Editing a minibinder against YahA

The target is the bacterial protein YahA.

Target sequence: MDNQVAKIILQQIGGRRFVAMTGSHDFINLGNGLRMSLSRNKTSANRLEIIYDEGADLYDLRFYRQSMNHKTFEVKTKDIKTYEGVYCDMLEDIFTDVTGLYTRF

Starting binder sequence: DEEDDDEDSGGRVLSIPQAAYIYFKRLLRVLRAGGSRDAAARALQSASPEEIRLAFKFLREYLAQ

Predicted structure:
């Protein structure tokens, strides 16, 4: 129903500029957060989840690798880097620090 | 393509059921082309476990018609 949290996160990390600069895609409303797929970057991470912690008014970030067994369709994940208690104005810097992908010229 | 309700946010944000429906359509395309399990897995490579479960639920319902 409500995708306001996910939309706000996407705007805070740079919106259309972020998408164009980084190639991030497949944005999913998690209800309390935003999930995206990552383009090729300096880590093995191919996904990022950003979850709103309403009590703290801060974000938790999870960069991870998702893979699938092609015989069983089982999904496995491996955490690459996680952050807790992130201010919204740090989202772009953390993204670049982890991935090496710039969010602006 | 599809109508975009809000392009100002820098990209389309889908709900989990909406994403699962897209994955279901990809699976159906693979099935109709006589595709392998490997082709189906590639079609679902970005899907979460919940989206995969929903996509197969949609496929099963479709095939039961």
């Amino acid at each position: 129903m409500d995708n306001q949290v996910a939309k706000i996160i996407l705007q805070q990390i740079g919106g259309r500029r972020f998408v164009a600069m980084t190639g991030s895609h497949d944005f999913i409303n998690l209800g309390n957060g935003l999930r995206m797929s990552l383009s090729r970057n300096k880590t093995s991470a191919n996904r990022l989840e950003i979850i709103y912690d309403e009590g703290a008014d801060l974000y938790d970030l999870r960069f991870y690798r998702q893979s699938m067994n092609h015989k069983t369709f089982e999904v496995k994940t491996k955490d690459i880097k996680t952050y807790e208690g992130v201010y919204c104005d740090m989202l772009e810097d953390i993204f670049t620090d982890v991935t090496g992908l710039y969010t602006r010229f | 393509d599809e109508e975009d309700d809000d392009e100002d946010s820098g990209g389309r944000v889908l709900s989990i059921p909406q994403a699962a429906y897209i994955y279901f359509k990809r699976l159906l395309r693979v099935l109709r082309a006589g595709g392998s399990r490997d082709a189906a897995a590639r079609a679902l490579q970005s899907a979460s476990p919940e989206e995969i479960r929903l996509a197969f639920k949609f496929l099963r319902e479709y095939l039961a018609q």

All structures and binding changes here are predicted by a computational model, and none is measured.

Q: What does Asp6Asn/Leu14Glu do in the binder's opening loop?

A: It makes a poorer predicted binder. Position 6 loses a faint contact with target Lys7, while Glu14 keeps leucine's backbone hydrogen bonds to target Phe27 and Asn29. These contacts leave the decline largely unexplained.

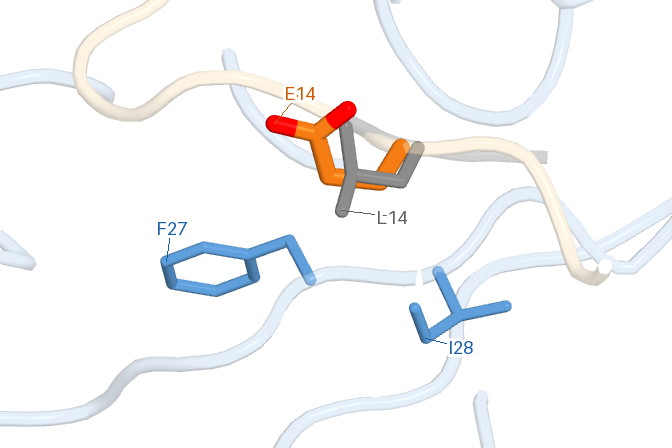
Leu14Glu beside target Phe27 and Ile28, with the old side chain gray, the new one orange and target residues blue. Throughout, dashed lines are the polar contacts of just the one model drawn; the text counts only contacts that most of the models share.

Q: What if Asp6Asn is paired with Ile16Thr in the first helix?

A: The mutant is predicted to bind worse and cannot be placed reliably. Ile16 grazes target Ile28 and Asn29, and polar threonine may suit that spot less, though the shared Asp6Asn could also be responsible.

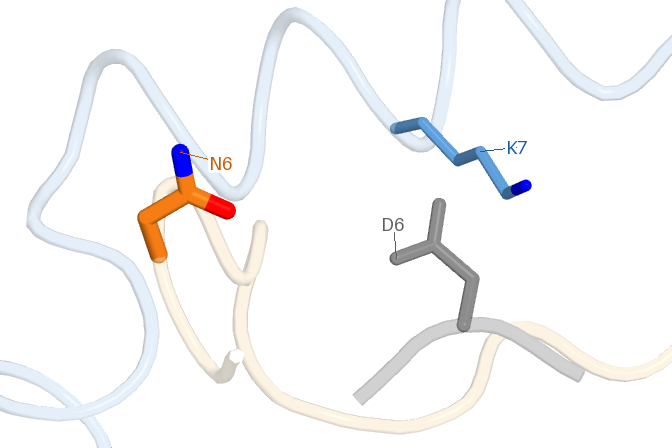
Asp6Asn near target Lys7.

Q: How does Asp6Phe/Ser9Gln/Ala19Trp fare?

A: It is predicted to bind far worse, with no dependable placement. The original residues, in the opening loop and first helix, only skim the target, so there may be little room for bulkier ones.

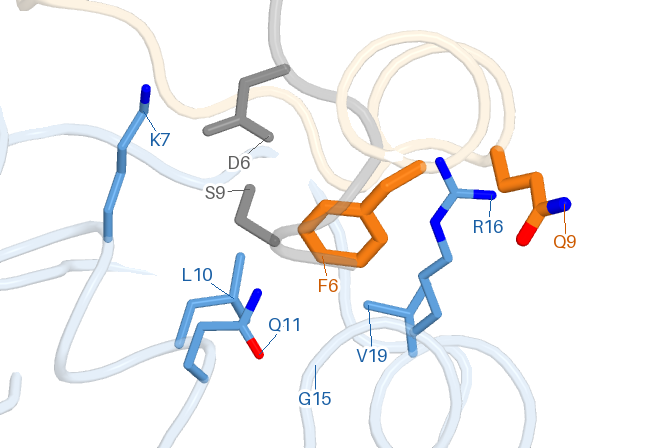
Asp6Phe and Ser9Gln with target Lys7, Leu10 and Arg16.

Q: What about Ala41Val/Arg42Lys/Glu51Pro, in the second and third helices?

A: This is a much poorer predicted binder, and its pose is uncertain. Ala41 nestles against target His70 and Phe73, Arg42 brushes that histidine, and Glu51 forms a salt bridge with target Arg35. Valine may crowd the fit, while proline removes the charge and could distort the helix.

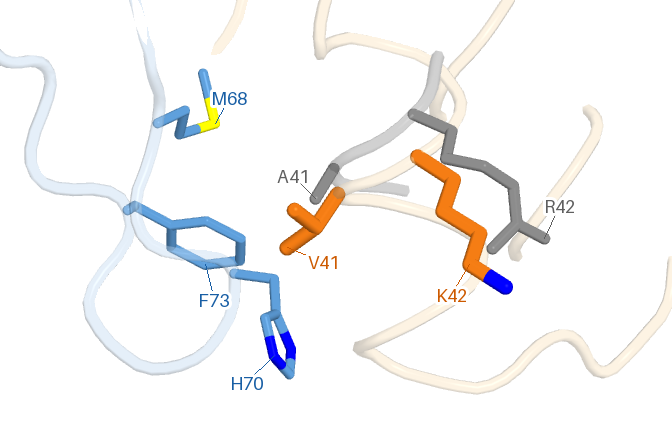
Ala41Val and Arg42Lys with target Met68, His70 and Phe73.

Q: How does Val13Trp/Ser15Val/Ile16Val affect the junction of loop and first helix?

A: The mutant is predicted to bind much worse and finds no convincing pose. Val13 sits among target Phe27, Ile28, Asn29 and Leu34, whereas the other two positions make only glancing contact. Tryptophan may be too large for this mostly hydrophobic patch.

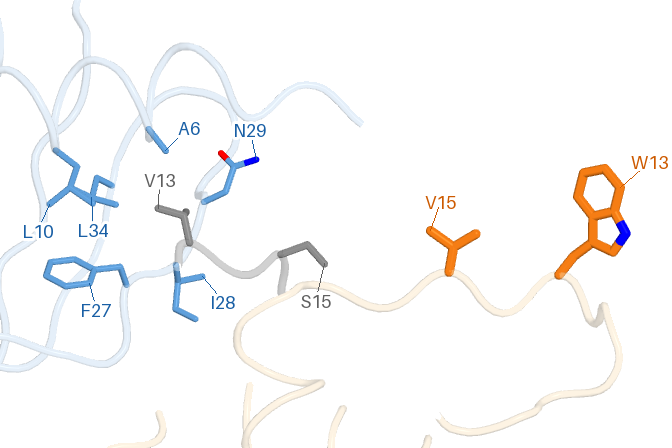
Val13Trp and Ser15Val with target Phe27, Ile28 and Leu34.

Q: What comes of Ser9Asn/Gly10Pro/Pro49Ala?

A: It is a better predicted binder and replaces the start as the incumbent. Pro10 rests against target Val19, which glycine only grazed, and may stiffen the loop. Asn9 stays peripheral, and Ala49 keeps the third helix touching target Val75, although binder Ile52 loses target Met68. No single edit can take the credit.

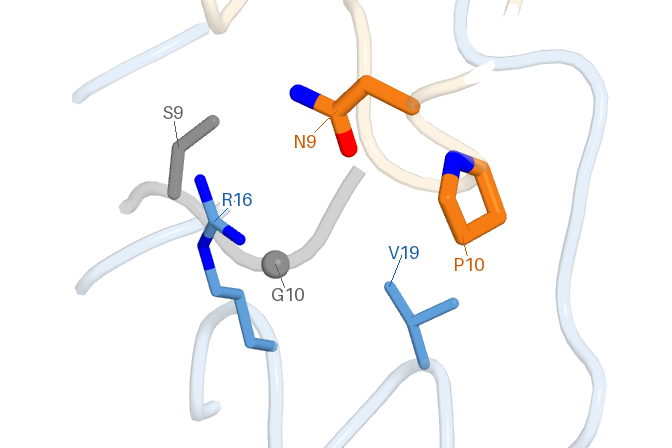
Gly10Pro and Ser9Asn beside target Arg16 and Val19.

Q: How does Asn9Asp/Leu44Gln/Glu51Asp compare with this incumbent?

A: It is a far poorer predicted binder, with no reliable pose. Asn9 makes little contact, but Leu44, in the second helix, lies against target Met68 and Phe73, a greasy surface that probably disfavors glutamine. Asp51 retains the charge but may fall short of target Arg35.

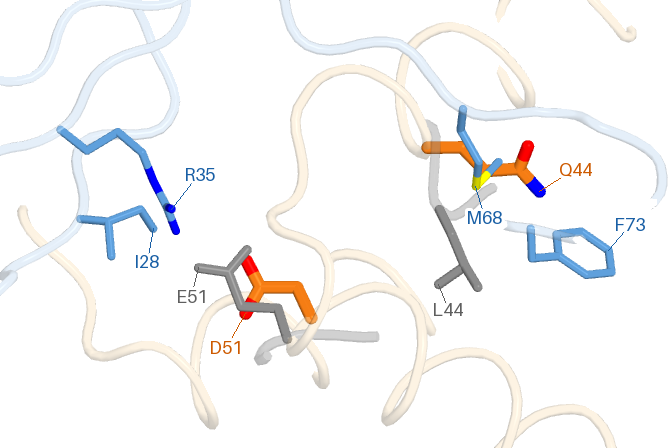
Leu44Gln and Glu51Asp with target Arg35, Met68 and Phe73.

Q: What happens with Ala41Phe/Ser48Asp/Ala49Tyr?

A: The mutant is predicted to bind worse. Phe41 broadens its contacts, and Asp48, in the loop before the third helix, gains salt bridges to target Arg35 and Arg47. However, it also approaches the like charge of target Glu49. Tyr49 loses target Val75, and binder Arg37 and Phe56 leave target Phe73. These costs may outweigh the gains.

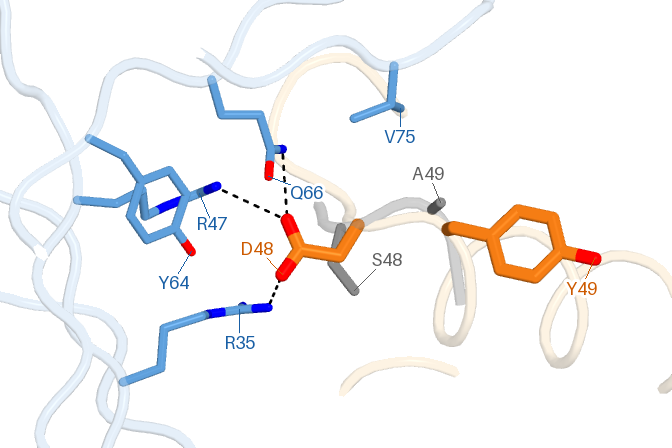
Ser48Asp and Ala49Tyr with target Arg35, Arg47 and Val75.

Q: And Gly11Leu/Arg37Ile/Leu44Lys?

A: This one is predicted to bind far worse, and its placement is unresolved. Gly11 makes only light loop contacts. Isoleucine cannot reproduce Arg37's hydrogen bond to the backbone of target Lys71, and Lys44 would bring charge to hydrophobic target Met68 and Phe73, a plausible penalty.

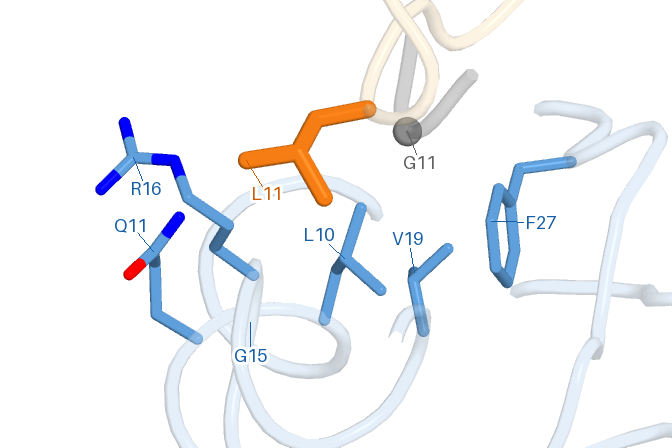
Gly11Leu with target Leu10, Val19 and Phe27.

Q: What does Gly11Met/Val13Ile do in the opening loop?

A: It is predicted to bind better and becomes the incumbent. Where glycine offered no side chain, Met11 lies against target Leu10, Gly15, Arg16 and Val19. Ile13 keeps valine's partners and adds target Ala6, Lys7 and Leu10. Together they probably bury more nonpolar surface.

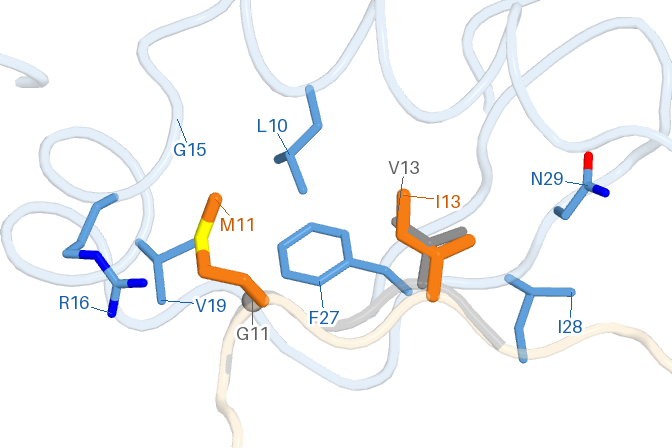
Val13Ile and Gly11Met with target Leu10, Val19 and Phe27.

Q: Where does Leu14Ala/Arg37Met/Ser48Pro lead?

A: To a much poorer predicted binder without a trustworthy pose. Met37 lacks arginine's hydrogen-bonding group, and proline may reshape the loop at lightly engaged position 48. Alanine could still make Leu14's backbone bonds, so the cause remains unclear.

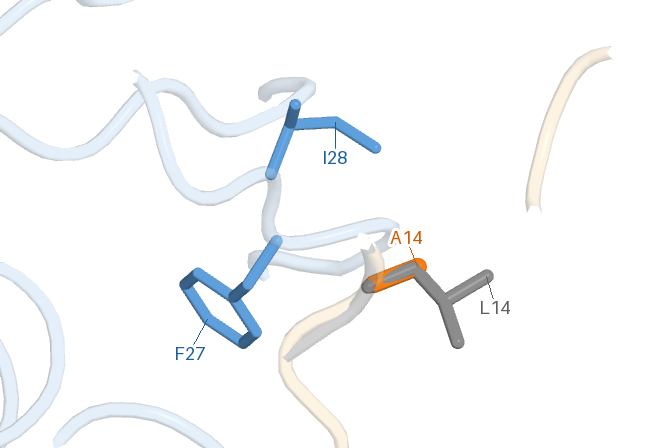
Leu14Ala beside target Phe27 and Ile28.

Q: What about removing two acidic side chains with Asp1Asn/Asp5Ala?

A: The mutant is predicted to bind about as well, and the incumbent stays. Neither aspartate in this tail holds the target steadily. Afterwards Asn1 merely brushes target Lys7, and Ala5 remains unengaged.

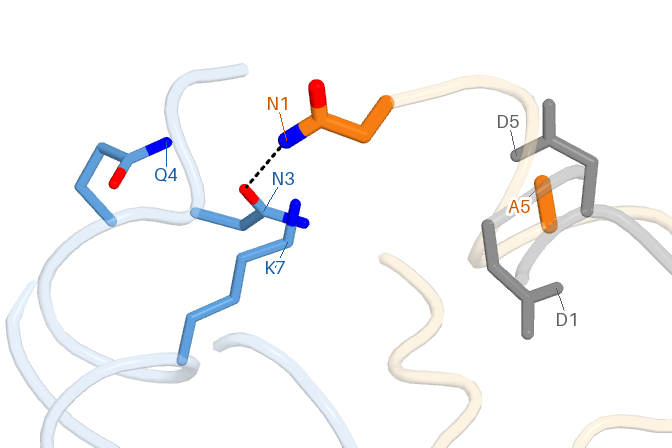
Asp1Asn and Asp5Ala with target Asn3, Gln4 and Lys7.

Q: And adding two with Leu14Asp/Ile16Glu?

A: That gives a poorer predicted binder. Position 14's backbone bonds survive, while Glu16 only grazes target Ile28 and Arg35, forming no salt bridge. Both mutants with an acid at 14 decline, hinting that charge is unwelcome near target Phe27 and Ile28, though neither isolates it.

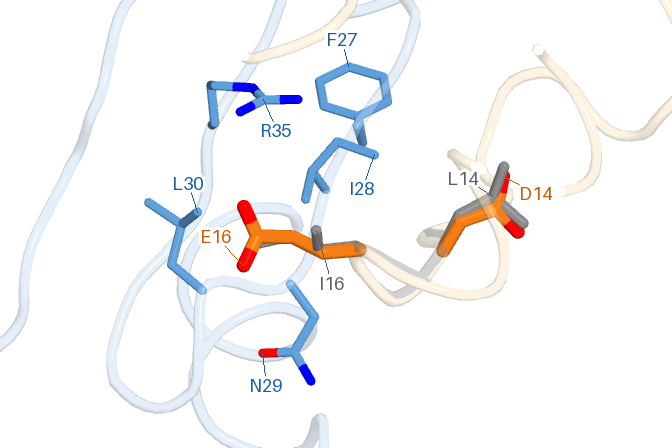
Leu14Asp and Ile16Glu with target Phe27, Ile28 and Arg35.

Q: How does Asp1Asn/Ile16Pro/Arg37Ser fare?

A: It is predicted to bind better, and all three edits carry forward. Asn1 makes no lasting contact. Pro16 settles against target Ile28 at the start of the first helix, a location that generally tolerates proline. Ser37 trades arginine's contacts with target Lys71 and Phe73 for a hydrogen bond to the backbone of target His70. Binder Ser46 also engages target Asp26, while Gln45 takes over its bond to target Arg47. Any of these shifts may contribute.

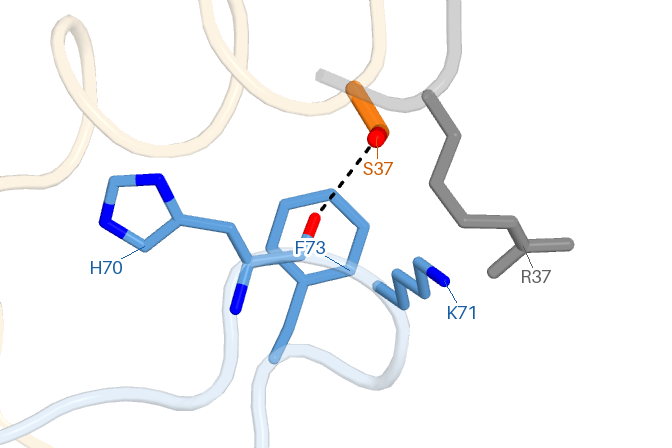
Arg37Ser with target His70, Lys71 and Phe73.

Q: What does Glu51Asn/Phe56Ser do in the third helix?

A: It makes a far poorer predicted binder. The salt bridge to target Arg35 and the aromatic contact with target Phe73 vanish, as do the second helix's hydrogen bonds to target His70. New contacts, including binder Asp4 pairing with target Lys7, apparently cannot compensate.

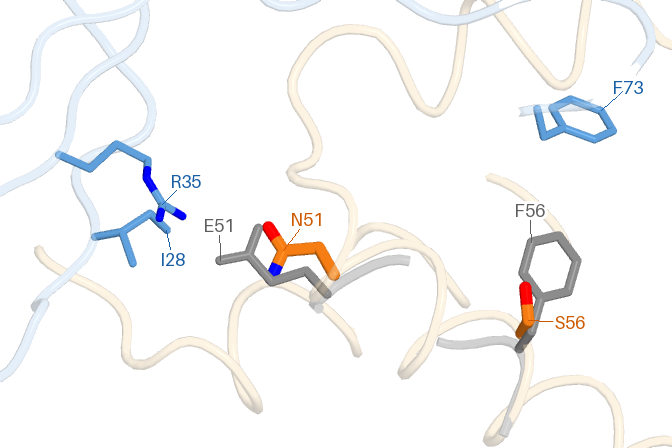
Glu51Asn and Phe56Ser with target Ile28, Arg35 and Phe73.

Q: What comes of Asp38Ser/Ser46Arg, in the second helix and following loop?

A: The mutant is predicted to bind worse. Arg46 forms a salt bridge with target Asp26 and bonds to target His25 and Arg47, but gives up serine's bonds to target Ser37 and Arg35. Position 38 loses target His70, and binder Ala41 loses target Phe73. The new charge pair seems not to repay those losses.

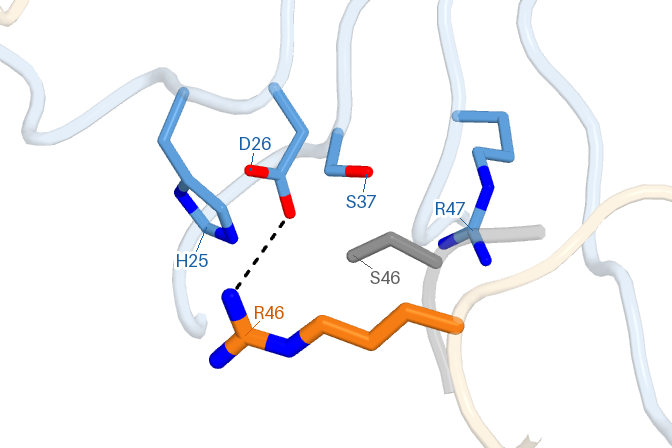
Ser46Arg with target His25, Asp26, Ser37 and Arg47.

The best design overall carries Asp1Asn/Ser9Asn/Gly10Pro/Gly11Met/Val13Ile/Ile16Pro/Arg37Ser/Pro49Ala and is predicted to bind far better than the start, with a confidently modelled interface.

Final sequence: NEEDDDEDNPMRILSPPQAAYIYFKRLLRVLRAGGSSDAAARALQSASAEEIRLAFKFLREYLAQ

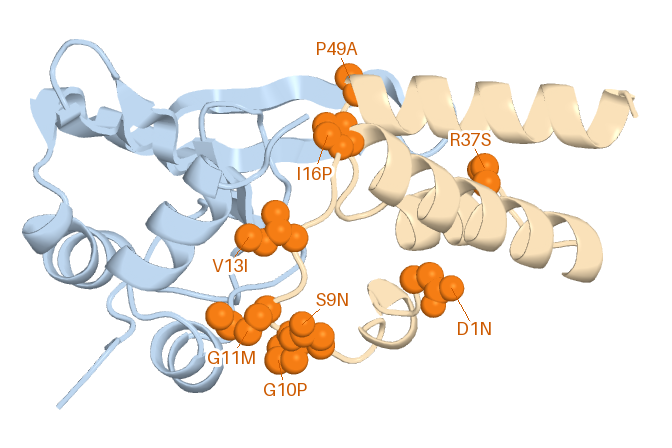
The final complex, with the target pale blue, the binder pale orange and side chains that differ from the start as orange spheres.

Against this target, the predictions favor hydrophobic coverage of two patches. Binder Met11, Ile13 and Pro16 cover target Leu10, Val19, Phe27 and Ile28, with position 14 supplying backbone hydrogen bonds. Binder Ala40, Ala41, Leu44 and aromatic Phe56 surround target Phe73, while small Ala49 meets target Val75.

They also favor specific polar partners: binder Glu51 for target Arg35, binder Ser37 and Asp38 for target His70, and binder Ser46 for target Asp26 and Ser37. They disfavor mutants with acids at binder position 14, polar residues at 44, tryptophan at 13 or a replacement for Glu51, as well as salt bridges gained at the expense of existing packing. Because every mutant combines edits, each of these positional preferences remains an inference.